Q: Which surface of the chemotaxis protein CheX from Angelakisella massiliensis does this minibinder cover?

Target: MSIHQEVHCVLDRSMQDITKRFAGIQLMKDDVGLSENVCTVHTVLEGEHRAALLLHADMALLVRLAQNVMKQETVTSQDIEDVATEYFNVLCGRVAAGFFQIAHIPSRFQTPRFRPGKFIPESKSSCRHILTYNSEKDGSMQLICVGLPPNEEKNSIMPC

Starting binder: MSEAVRKLIDALINFFISPGKYPEEKLKVLAKYYKEVKKEGLPKSDKNLFEAVLKALFPENPEEAVAELFKLMDEEVEKLEQ

Structure prediction before any mutation:
Amino acid sequence: MSIHQEVHCVLDRSMQDITKRFAGIQLMKDDVGLSENVCTVHTVLEGEHRAALLLHADMALLVRLAQNVMKQETVTSQDIEDVATEYFNVLCGRVAAGFFQIAHIPSRFQTPRFRPGKFIPESKSSCRHILTYNSEKDGSMQLICVGLPPNEEKNSIMPC
Amino acid sequence: MSEAVRKLIDALINFFISPGKYPEEKLKVLAKYYKEVKKEGLPKSDKNLFEAVLKALFPENPEEAVAELFKLMDEEVEKLEQ
């Protein structure tokens, strides 16, 4: 199995397992696009190599996450942000542990940041993974992992 | 969610994903943050979020492992208060 395939498997298994354990939501891999009402939670994985890890999620699904976790029907926007942030925090932890198992390179990550709307990182790296999921009733999420500068490559020619 | 709860969750994640030489020292760090959370009180919504974090972190026997972790943290806090 290639390193690219191993990274993909870590991301996919982490995504499905954490979403089920954290909030009781079963995800299915699907290429259905996100709605117009999306939020992003994101961080930077740091270590020998840097990567952005981002979650785009339909607001409806984040509401469901918060309702399930807090065991209440009414949730505030702050509740949604708090739950989404800690969900992603745990997800990133599982991903970092999985990457360590692959490459034995420890990673750390910044406290995740939550923002409304889609956020697309500016990166010229061809190293990227995009995994799209839906829940049966509540919308979709998209997990993105993309390499970041300033990863310096020995012998590489500087792109722009 | 309170800042104390956020710090405790961050410490828990670090405890489970960082390789470490000294689990007892990591437990003392966890107990320090847990003590701060206990001083503030833990609203039901924050407790539910904290438990969801724990369930996600423990892949096997999560309920038993969560109860054991709380027991160990409580014991460390009692040592600090003596």

A: A mostly helical one. Binder helix 1 lies along the target's E86, N89, V90, G93 and A97, while helix 3 covers the target's hydrophobic F22, V69, M70 and V83. All structures and outcomes here are computed, so experiments might show something different.

Q: Do the binder mutations I13S and A52M hurt or help binding?

A: They hurt predicted binding badly. In helix 1, serine keeps isoleucine's contact with target N89 but loses target V90. In helix 3, methionine meets target F22 and V69, as alanine does. Lost hydrophobic contact or crowding could be responsible.

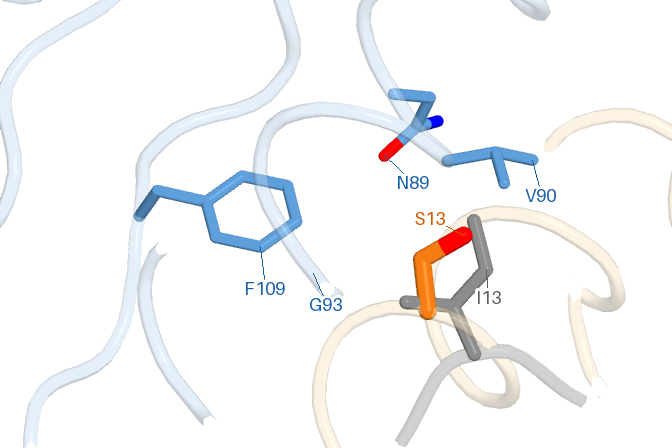
I13S near target N89, V90, G93 and F109, with the old side chain gray, the new one orange and target residues blue. In every panel, a dashed line is a polar contact in that particular model; the description keeps to bonds found in a majority of the models.

Q: After R6Y and K55Y, does the starting binder attach better?

A: No, it is predicted to attach less well. Y6 only grazes target E86 and T111, and position 55 still just brushes target R21. Binder D10 escapes the like charge of target E86 but loses its hydrogen bond to target N89, perhaps a poor trade.

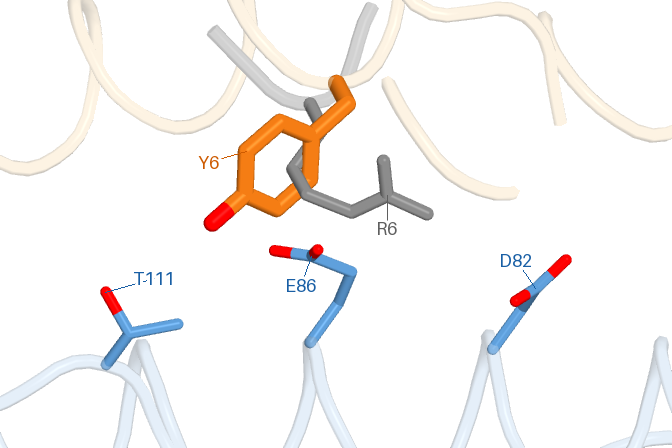
R6Y with target D82, E86 and T111.

Q: Does K55T alone reduce the binder's hold?

A: No, the modelled hold is about the same. Both side chains merely skim target R21 from helix 3, so little seems at stake. The start remains the best design so far.

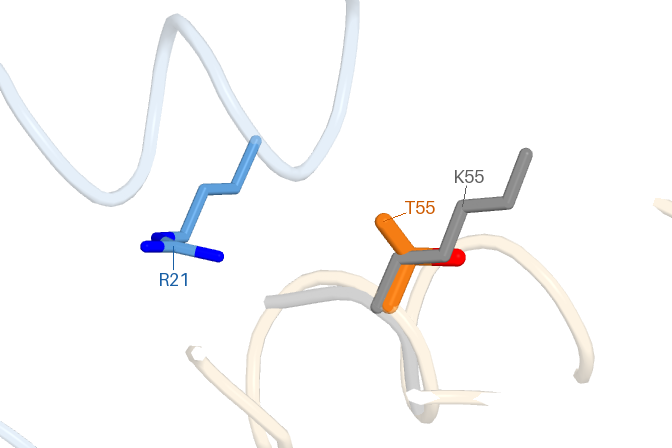
K55T with target R21.

Q: Does V53N hurt or help?

A: It hurts greatly in the prediction. Valine in helix 3 rests against target V90, whereas with asparagine the binder cannot be placed reliably. A polar amide probably suits this hydrophobic spot poorly.

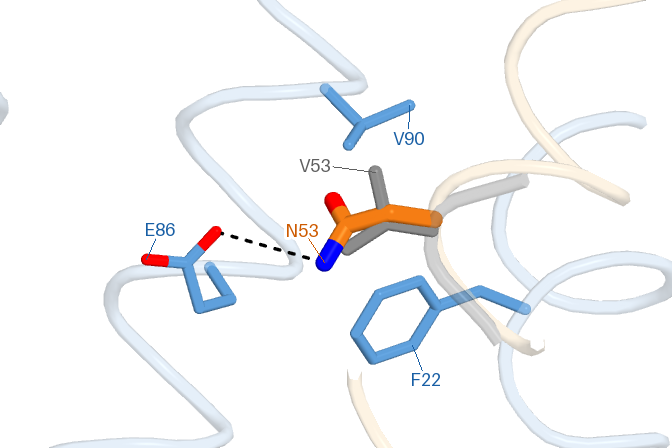
V53N with target F22, E86 and V90.

Q: Is attachment better with L49I and E60D?

A: Yes, predicted attachment improves, and both carry forward. In helix 3, isoleucine keeps target V83 and E86 but exchanges target F22 and V69 for M70 and D82. Binder D10 also gains a hydrogen bond to target T111. Loop position 60 makes no lasting contact, so isoleucine's shape may matter more, though neither mutation is tested alone.

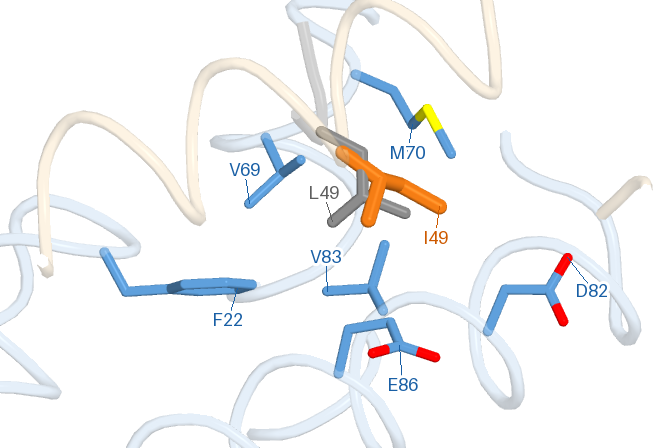
L49I with target F22, V69, M70, D82, V83 and E86.

Q: Does adding F58I loosen the hold?

A: No, the expected hold is essentially unchanged. This loop position goes from no stable contact to a glancing one with target R21, apparently too little to matter. F58 stays.

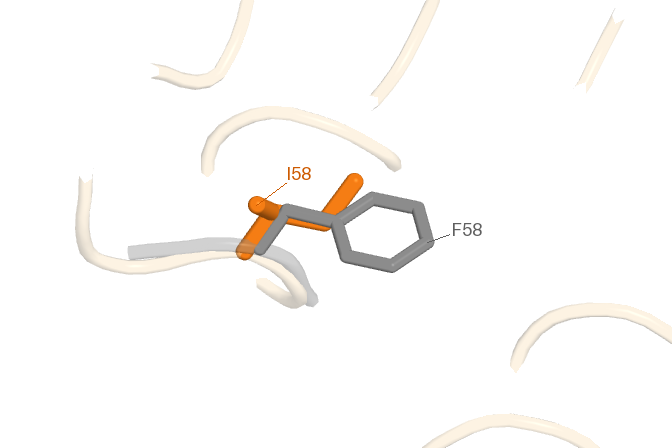
The binder mutation F58I in close-up.

Q: Is S45I harmful or helpful?

A: Very harmful to computed binding. Either side chain in helix 3 touches target M70, but binder D10 loses its hydrogen bond to target T111. The local contacts don't explain so large a drop.

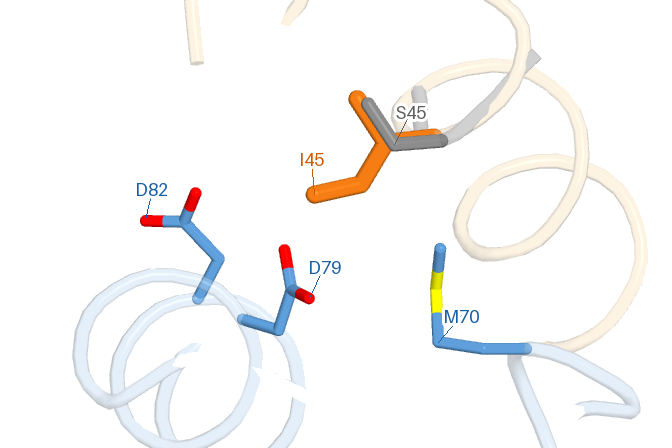
S45I with target M70, D79 and D82.

Q: Does the binder attach better after A52I?

A: No, it is predicted to attach far less well. Alanine nestles against target F22 and V69, while isoleucine leaves no dependable bound arrangement. Its branched bulk probably doesn't fit, consistent with the earlier design containing A52M.

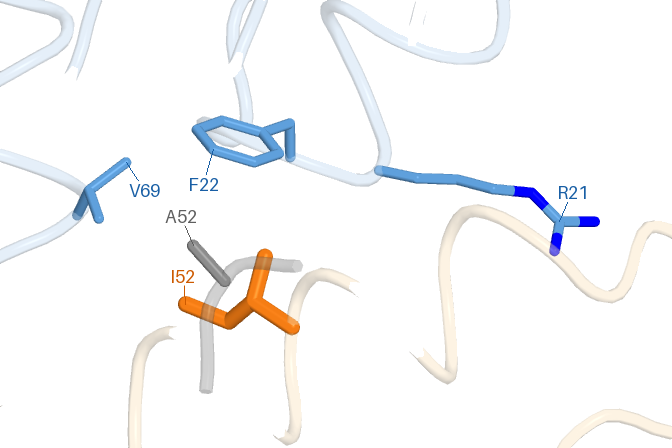
A52I with target R21, F22 and V69.

Q: Do I17Y and F70Y weaken the hold?

A: No, the predicted hold becomes firmer, and both join the best design so far. In helix 1, Y17 keeps target G93 and A97 and adds R94, plausibly because aromatic rings sit well against arginine. Binder position 70, in helix 4, has no consistent target contact. Binder A56 gains target I18, while some polar links go, including binder E51's salt bridge to target K71. Neither mutation can take sole credit.

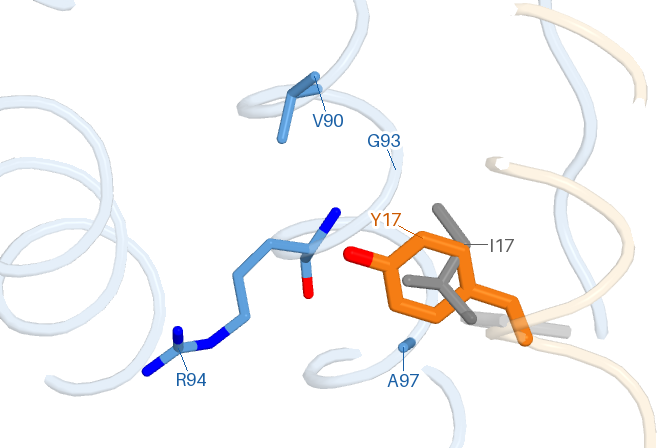
I17Y with target V90, G93, R94 and A97.

Q: Do M1F and A56G help or hurt?

A: They hurt modelled binding severely. F1 lies against target D82 and E86 but lacks M1's backbone hydrogen bond to D82. Glycine reduces alanine's packing against target I18 and F22 to faint contact, and may also destabilize helix 3. Either mutation could contribute.

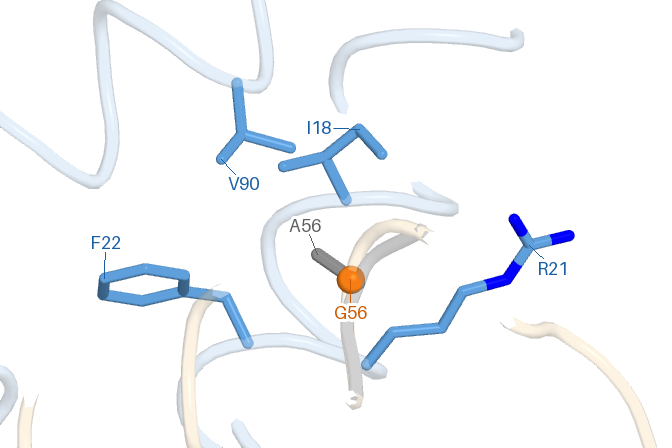
A56G with target I18, R21, F22 and V90.

Q: With V5I and A52K, does it attach better?

A: No, predicted attachment is weaker. Position 5 in helix 1 engages the target in neither form. K52 still meets target F22 and V69, but binder A56 loses target I18. A long, charged side chain probably suits this hydrophobic patch less than alanine does.

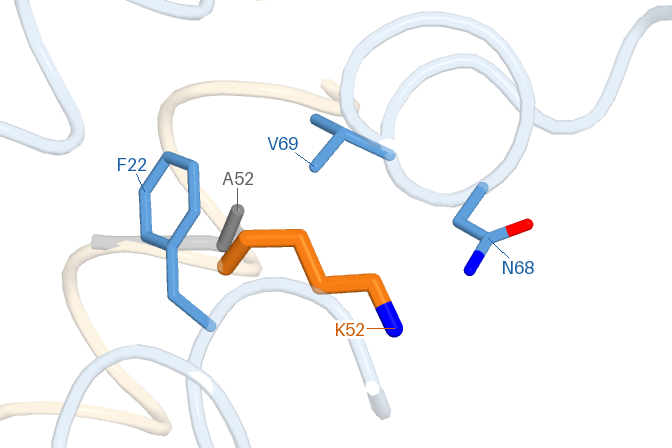
A52K with target F22, N68 and V69.

Q: Does F50L reduce the hold?

A: No, the computed hold is firmer, and L50 is kept. Neither side chain contacts the target persistently, but binder E51 regains its salt bridge with target K71, and binder K55 no longer sits near that like charge. Helix 3 may settle differently.

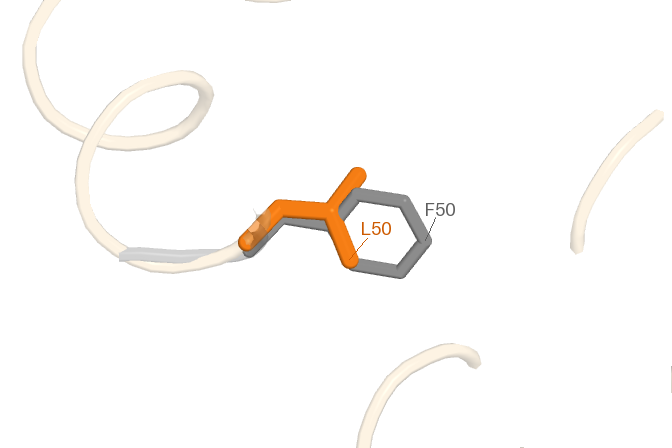
The binder mutation F50L in close-up.

Q: Do I9L and P19K hurt or help?

A: They hurt predicted binding. Leucine in helix 1 preserves the contact with target E86, but lysine in the loop loses proline's contact with target F100. Proline often stacks well on aromatic rings, so that loss is a plausible cause.

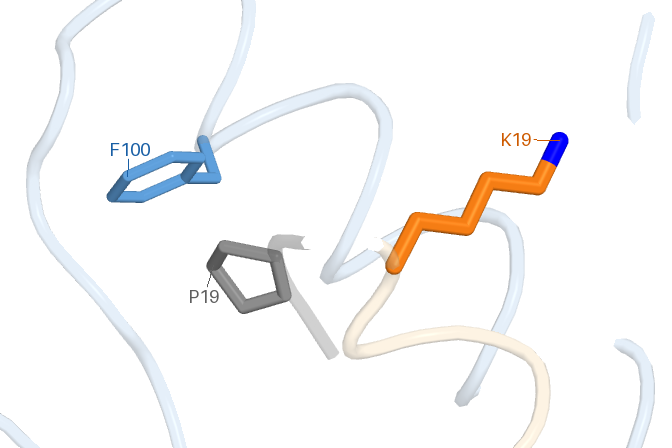
P19K with target F100.

Q: Does restoring two starting residues, with Y17I and L50F, improve attachment?

A: No, it is expected to attach less well. Position 17 loses target R94, and F50 still makes no regular contact. Binder P19, E51 and A56 lose target F100, K71 and I18, respectively. Y17 and L50 stay, although this design doesn't separate their effects.

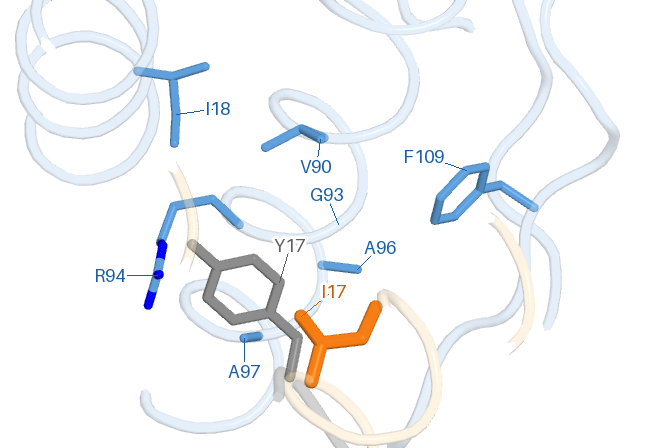
Y17I with target residues including G93, R94 and A97.

Q: Is the hold reduced by I13V and N48L?

A: No, the predicted hold is much as before, and neither is kept. Valine retains target N89 and V90, where serine keeps only N89. In helix 3, position 48 shifts from target V69 and M70 to M70 and K71, and binder E51 loses its salt bridge, suggesting that bridge isn't essential.

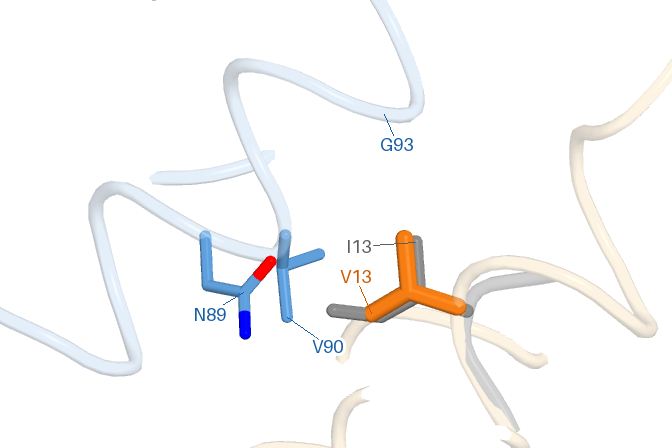
I13V with target N89, V90 and G93.

Q: Which design is best overall?

A: The one combining I17Y, L49I, F50L, E60D and F70Y. It is predicted to bind far better than the start, with a confidently modelled interface.

Its sequence: MSEAVRKLIDALINFFYSPGKYPEEKLKVLAKYYKEVKKEGLPKSDKNILEAVLKALFPDNPEEAVAELYKLMDEEVEKLEQ

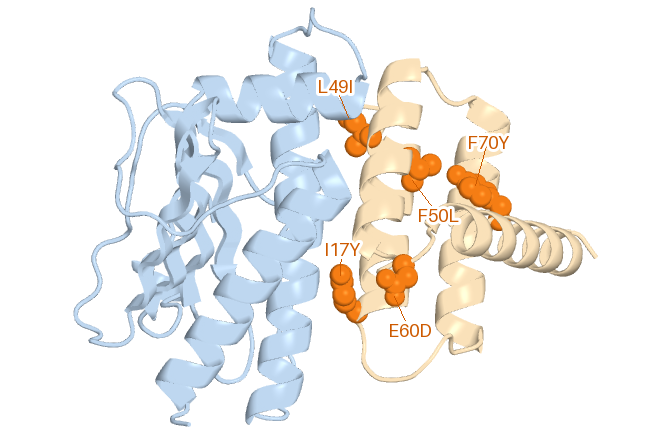
The final complex, with the target pale blue, the binder pale orange and side chains that differ from the start as orange spheres.

Q: What does this target want from a binder?

A: The predictions favor compact hydrophobic side chains on helix 3: I49 against target M70 and V83, A52 against target F22 and V69, V53 against target V90, and A56 against target I18 and F22. Serine is preferred to isoleucine at 45, and leucine at 50 seems to help indirectly.

Along helix 1, they favor I9 beside target E86, D10 hydrogen-bonded to target N89, a branched hydrophobic residue at 13 reaching target V90, and Y17 against target R94, followed by the loop's P19 on target F100.

The clearest things to avoid are bulk at binder position 52, a polar side chain at 53 and isoleucine at 45. Serine at 13, lysine at 19 and glycine at 56 also look unfavorable, though each appears only alongside another mutation.